# Substitutions in a minibinder against a putative pterin-4-alpha-carbinolamine dehydratase

The target is a putative pterin-4-alpha-carbinolamine dehydratase from Chloroflexota.

Target sequence: MNETDLLNRHPVELPAGTPTLTPDAVEKMLPLVPGWDLADEGKGLHRRQRFADFVSAIAFVNRVAELAEVEQHHPDIHVTGYRWLDLDLSTHSIGGLSDNDFIMAAKINRLFDEAA

Starting binder: QYISEYILLGGKDSIRVAGYTISLDDEEFTLISEDDEVRVYERVLNLGDYTYYFTVYYYKDPRDPDYVRIRRVPR

Predicted complex (target, then binder):
Amino acid sequence: MNETDLLNRHPVELPAGTPTLTPDAVEKMLPLVPGWDLADEGKGLHRRQRFADFVSAIAFVNRVAELAEVEQHHPDIHVTGYRWLDLDLSTHSIGGLSDNDFIMAAKINRLFDEAA
Amino acid sequence: QYISEYILLGGKDSIRVAGYTISLDDEEFTLISEDDEVRVYERVLNLGDYTYYFTVYYYKDPRDPDYVRIRRVPR
Repeated sequence: MNETDLLNRHPVELPAGTPTLTPDAVEKMLPLVPGWDLADEGKGLHRRQRFADFVSAIAFVNRVAELAEVEQHHPDIHVTGYRWLDLDLSTHSIGGLSDNDFIMAAKINRLFDEAA
Repeated sequence: QYISEYILLGGKDSIRVAGYTISLDDEEFTLISEDDEVRVYERVLNLGDYTYYFTVYYYKDPRDPDYVRIRRVPR
């Protein structure tokens, strides 16, 4: 599996009781989403990014919001220190990480690449 | 694989990790890079069952919050 495979997939609703990703699966997928850290005791993905100014940070947040609404899988979004963005991904319905989180992380990374 | 967190420093000279107090002034924090925006220090420390990798970012613009990124892996 590679980054292109993640970019071609879409988040899907997961039934209650669906297992979270195994540590082996997380280990294999984490290199496909550079810039994201395994966080929250292994239950989430986290990315932190500085922007040039407040307006550029908010403009990027709006692009993430549009993507998340289309995909129906939403990160937690925090803008602090006026230009610092923290993004947190997890699959709350199962209490940890799923493929959905990595799919979204890859697509958000594509937005970061386009903004560079 | 690492489990990560970050802590905003807010001018603190120490942080608490796994029940230990870690002094940010400790000489084992080594400057690993510096440019006109940020100085970056690193320290590696064994605490309990984990090895901790601390990366401290000190920003030159006073509006940018200094922070530490903490990654840990089982010993």

All structures here are computed, as is every verdict on whether a substitution strengthens or weakens binding; nothing is measured.

## Candidate 1: I3V/Y6T

With I3V/Y6T, predicted affinity falls sharply. In the starting binder's first strand, Ile3 rests against target Leu38 and Glu41, while Tyr6 lies against target His46, Arg48 and Asp86, hydrogen-bonding to the last. Both replacements are smaller and may leave these surfaces uncovered, but the candidate has no reliable placement to inspect. The starting binder remains the working design.

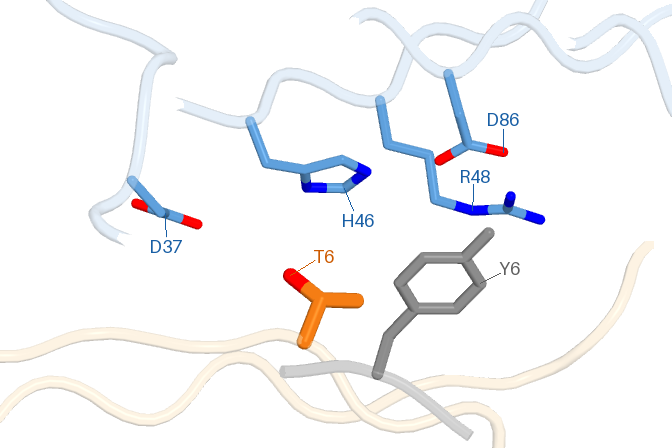
Y6T beside target Asp37, His46, Arg48 and Asp86, with the old side chain gray, the new one orange and target residues blue. These views use one predicted model apiece and draw its polar contacts as dashes; the discussion ignores those that don't recur across predictions.

## Candidate 2: Y2F/R16T

Y2F/R16T is predicted to bind more tightly. Binder loop residue 2 only grazes target Leu38, with or without its hydroxyl, and residue 16 in the second strand has no lasting target contact in either form. Elsewhere, binder Tyr6 trades its packing and hydrogen bond with target Asp86 for the same with target Asp37. The substituted residues' own contacts do not explain the gain. This becomes the working design.

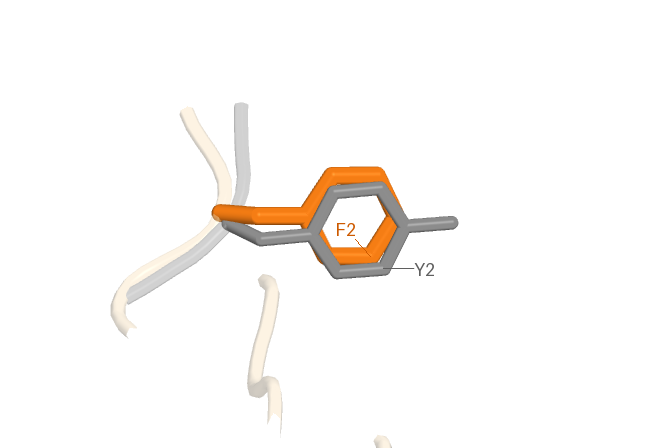
Y2F, with no target residue near enough to be drawn.

## Candidate 3: P65L/Y67F

Computed binding goes down with P65L/Y67F. Binder loop residue Pro65 sits against target Trp84; leucine keeps that contact and also reaches target Thr80 and Gly81. In the seventh strand, Phe67 touches target Arg48 and Trp84 just as tyrosine does. The loss may reflect proline's missing rigidity or tyrosine's missing hydroxyl, since the contacts alone do not account for it. Neither substitution is kept.

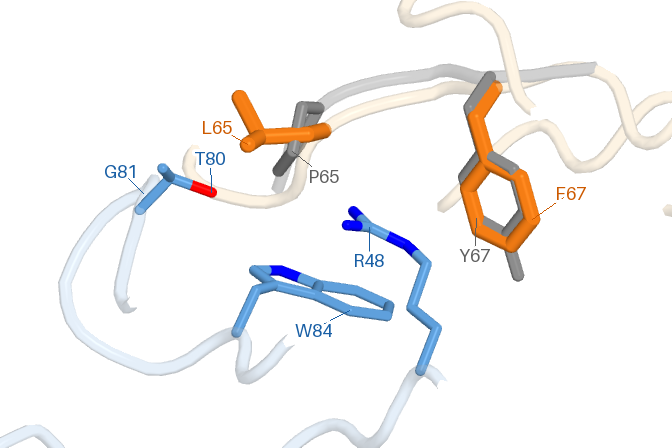
P65L/Y67F with target Arg48, Thr80, Gly81 and Trp84.

## Candidate 4: R63E/P65Y

R63E/P65Y is expected to hurt badly and is dropped. In the working design, loop residues Arg63 and Pro65 lean on target Tyr82 and Trp84, respectively. The candidate's position on the target is uncertain. Reversing a charge and replacing a compact, rigid residue with a bulky one could each disturb this loop's fit against the aromatic rings.

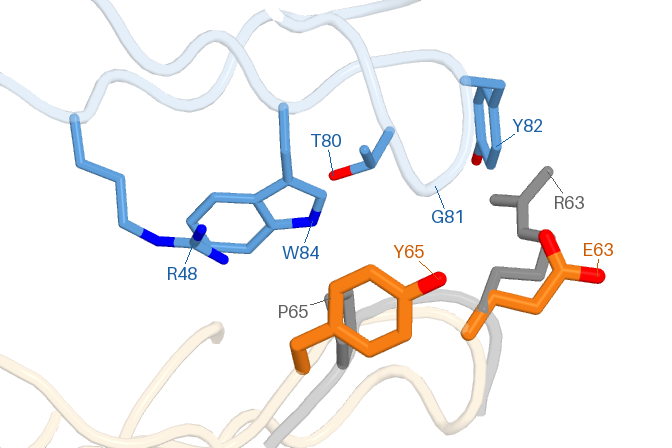
R63E/P65Y near target Arg48, Thr80, Gly81, Tyr82 and Trp84.

## Candidate 5: Y6R/D64T

The modelled interface deteriorates severely with Y6R/D64T, and the binder shifts. Its Arg6 hydrogen-bonds to target His46 and pairs backbones with target Leu38, but lacks tyrosine's hydrogen bond to target Asp37 and contact with target Arg48, whose positive charge may repel it. In the binder loop, Thr64 still touches target Trp84 but loses aspartate's hydrogen bond to it and salt bridge to target Arg83. New contacts along the first strand apparently do not compensate, and the working design stands.

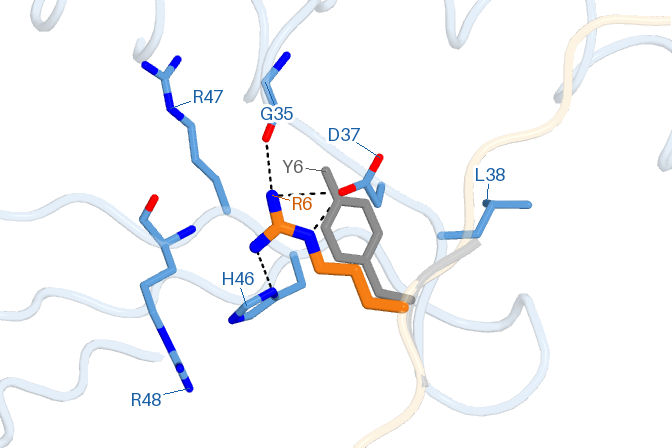
Y6R near target Asp37, Leu38, His46 and Arg48, with the old binder laid onto the new pose.

## Candidate 6: L8R/P65R

L8R/P65R is predicted to bind far more weakly and is set aside. Beforehand, Leu8 in the binder's first strand brushes target Arg48, and Pro65 meets target Trp84. No dependable bound arrangement emerges afterward. Added positive charge near target Arg48 is one plausible cause, and the loss of proline is another.

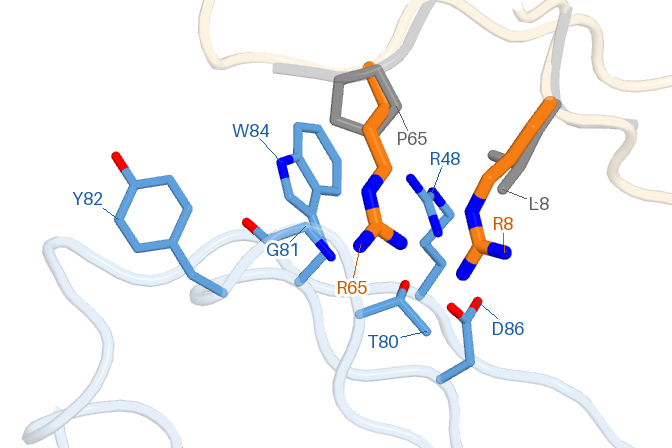
L8R/P65R laid onto the earlier design's pose, near target Arg48, Tyr82, Trp84 and Asp86.

## Candidate 7: D64M/Y67I

For D64M/Y67I, predicted affinity falls. Binder Met64 lies against target Arg48, Thr80 and Trp84, but gives up aspartate's salt bridge to Arg83 and hydrogen bond to Trp84. Binder Ile67 loses tyrosine's contact with target Trp84 and scarcely reaches Arg48. The binder also shifts, bringing its Gln1 and Ile3 against target Glu27. Aliphatic packing seems a poor exchange for the polar and aromatic contacts, and the pair is discarded.

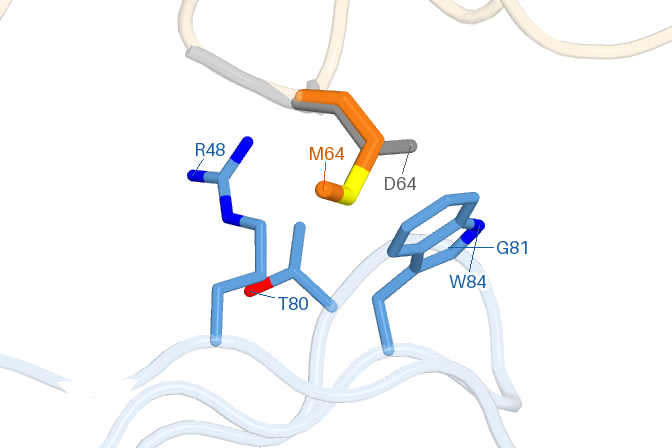
D64M with target Arg48, Thr80, Gly81 and Trp84, the old binder superimposed on the new pose.

## Candidate 8: I3H/E37W

I3H/E37W sends computed binding down steeply, leaving the working design unchanged. Histidine puts a polar ring where binder Ile3 meets target Leu38 and Glu41. Tryptophan cannot form the salt bridge that binder loop residue Glu37 makes with target Arg50. Either change could matter, but the complex is too uncertain to tell.

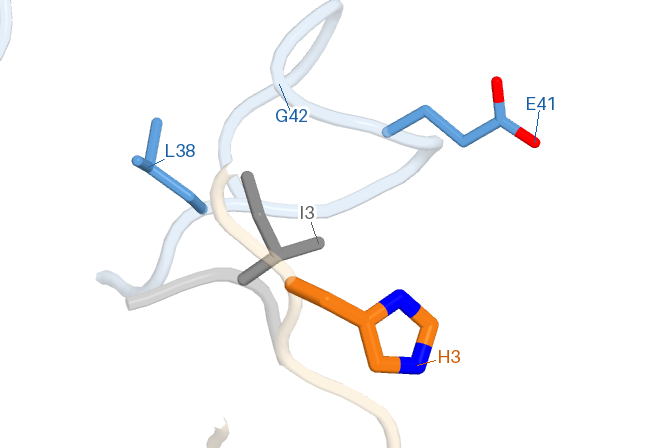
I3H beside target Leu38, Glu41 and Gly42.

## Candidate 9: S4Y/Y6I

A large fall in predicted affinity follows S4Y/Y6I, and neither is retained. Binder Ser4, in the first strand, touches target Asp37 and hydrogen-bonds backbone to backbone with target Leu38. Binder Tyr6 spans target Asp37, His46 and Arg48. The candidate finds no convincing position; a large ring at 4 may crowd the backbone pairing, while isoleucine at 6 cannot supply tyrosine's hydrogen bond.

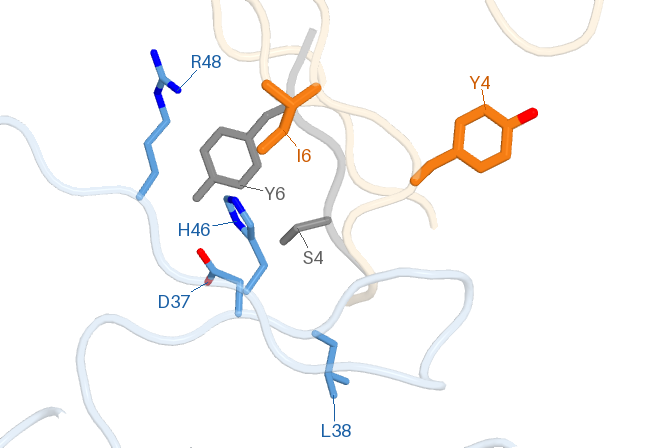
S4Y/Y6I with target Asp37, Leu38, His46 and Arg48.

## Candidate 10: Q1M/E37D

With Q1M/E37D, the modelled interface improves. At the binder's N-terminus, Gln1 only skims target Glu27 and Leu38, whereas methionine settles against Pro23, Val26, Glu27 and Leu30 of a target helix, as well as Leu38. Binder Asp37, though shorter than glutamate, preserves the salt bridge to target Arg50. Covering a mostly hydrophobic patch is a plausible benefit, but the substitutions are not tested separately. Both enter the working design.

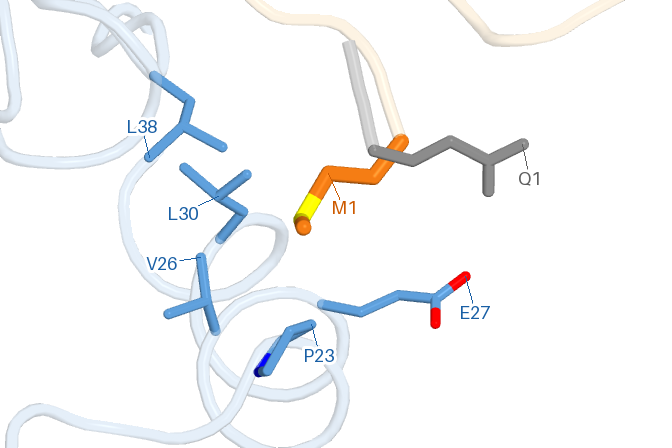
Q1M among target Pro23, Val26, Glu27, Leu30 and Leu38.

## Candidate 11: M1W/S4M

M1W/S4M is predicted to bind much more weakly and is not kept. Binder Trp1 loses methionine's contacts with the target helix and only brushes target Leu38. Binder Met4 holds neither serine's contact with target Asp37 nor its backbone bond to Leu38. Both side chains may be too bulky for their sites.

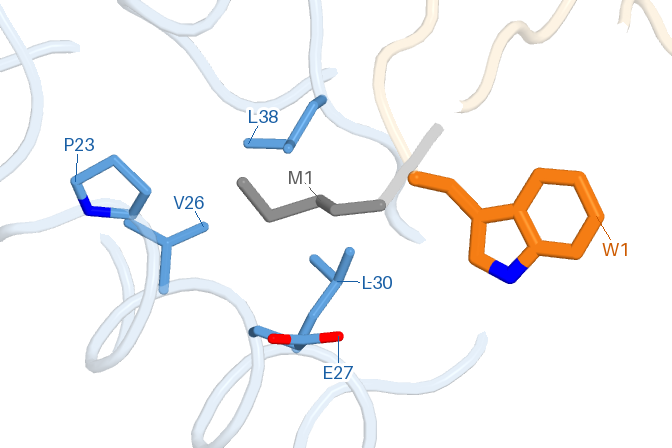
M1W with target Pro23, Val26, Glu27, Leu30 and Leu38.

## Candidate 12: Y6Q/D64W

Under Y6Q/D64W, computed binding drops heavily, so the working design stays. Glutamine removes binder Tyr6, which covers target His46 and Arg48 and hydrogen-bonds to target Asp37. Tryptophan removes the charge with which binder Asp64 bridges target Arg50 and Arg83. These losses could explain the result, although the new contacts cannot be read reliably.

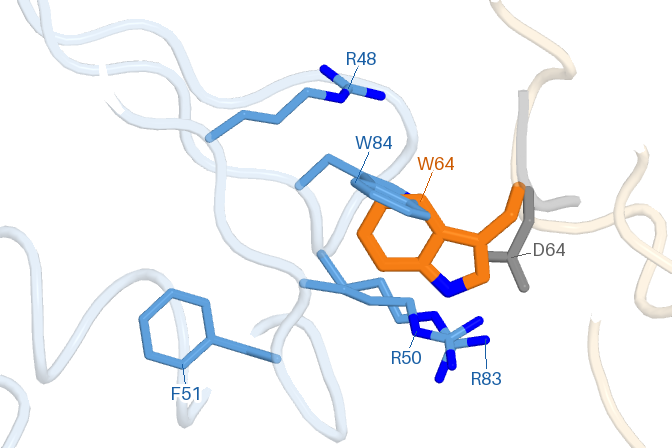
D64W laid onto the earlier design's pose, beside target Arg48, Arg50, Phe51, Arg83 and Trp84.

## Candidate 13: M1L/Y6H

Predicted affinity rises with M1L/Y6H. Binder Leu1 keeps methionine's contacts with target Pro23, Val26, Glu27 and Leu38, but not Leu30. Binder His6 stays against target His46 while giving up the Arg48 contact and the hydrogen bond to target Asp37. The contacts therefore do not explain the gain, though position 1 remains hydrophobic and position 6 aromatic. Both substitutions are carried forward.

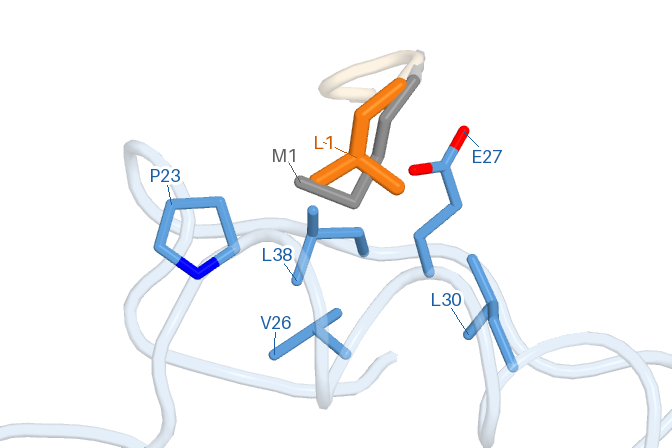
M1L beside target Pro23, Val26, Glu27, Leu30 and Leu38.

## Candidate 14: P65I/Y67V

P65I/Y67V makes the modelled interface deteriorate markedly and is dropped. Binder Pro65 and Tyr67 both press against target Trp84, and Tyr67 also against Arg48. Ile65 makes only glancing contact with those target residues, and Val67 merely grazes Arg48. Farther away, binder Leu1 loses target Pro23 and Val26, and binder Ile3 loses target Leu38, suggesting that a poorer fit around Trp84 loosens the rest.

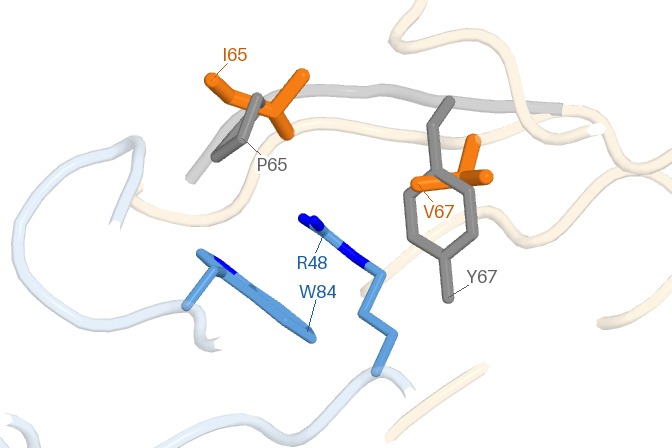
P65I/Y67V with target Arg48 and Trp84.

## Candidate 15: L1Q/H6T

L1Q/H6T is expected to hurt greatly, and the working design is unchanged. Polar glutamine replaces binder Leu1 at the target's helical patch, and threonine removes the binder ring that meets target His46. The candidate cannot be placed with confidence. Earlier designs dock with Gln1, and both Thr6 candidates fare badly, which casts suspicion on threonine without isolating it.

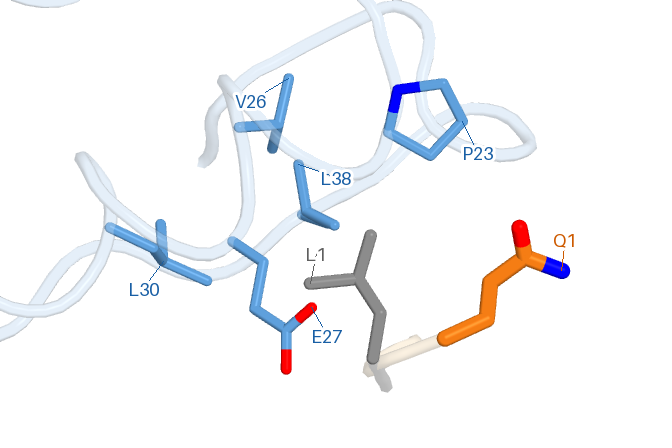
L1Q near target Pro23, Val26, Glu27, Leu30 and Leu38.

## Candidate 16: S4D/Y59I

Computed binding goes far down with S4D/Y59I, and neither is adopted. Aspartate in place of binder Ser4 would put a negative charge beside target Asp37. In the binder's sixth strand, isoleucine removes the Tyr59 ring that rests on target Trp84. Without a trustworthy model of this complex, repulsion and lost aromatic packing remain inferences.

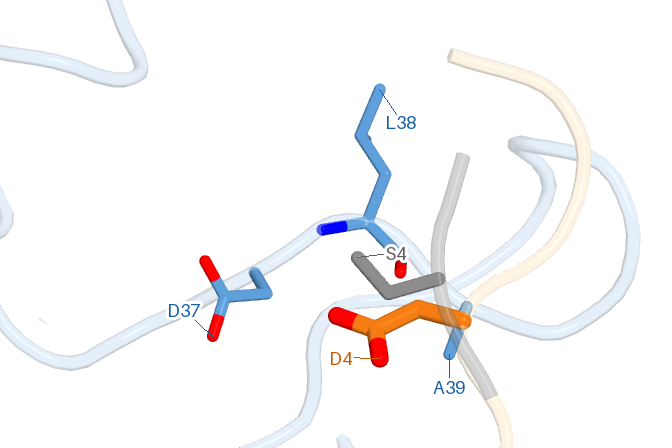
S4D beside target Asp37, Leu38 and Ala39.

## The final design and what the predictions favor

Candidate 13 is the best design overall. It carries Q1L/Y2F/Y6H/R16T/E37D relative to the start, is predicted to bind far more tightly, and has a confidently modelled interface.

Final binder: LFISEHILLGGKDSITVAGYTISLDDEEFTLISEDDDVRVYERVLNLGDYTYYFTVYYYKDPRDPDYVRIRRVPR

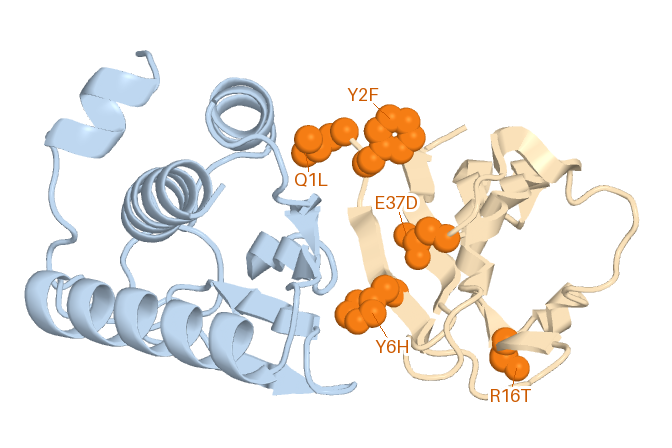
The final complex, with the target pale blue, the binder pale orange and side chains that differ from the start as orange spheres.

Because substitutions come in pairs, preferences at single positions are inferred. At the binder's N-terminal end, the predictions favor leucine or methionine at 1 against the target helix and Leu38, isoleucine at 3, and a small serine at 4, where the backbones pair. Position 6 fares best with histidine or tyrosine against target His46.

Around target Trp84, they favor keeping binder Tyr59, Pro65 and Tyr67, with binder Arg63 against target Tyr82. The favored charges complement the target: binder Asp64 meets target Arg50 and Arg83, an acidic residue at binder 37 meets target Arg50, and binder Arg69 and Arg72, never varied, meet target Asp37 and Glu41.

The predictions argue against tryptophan at binder position 1, valine or histidine at 3, bulky or acidic residues at 4, and nonaromatic residues at 6. They also disfavor adding positive charge near target Arg48, removing the binder's acidic groups at 37 and 64, and replacing the proline and tyrosines that surround target Trp84.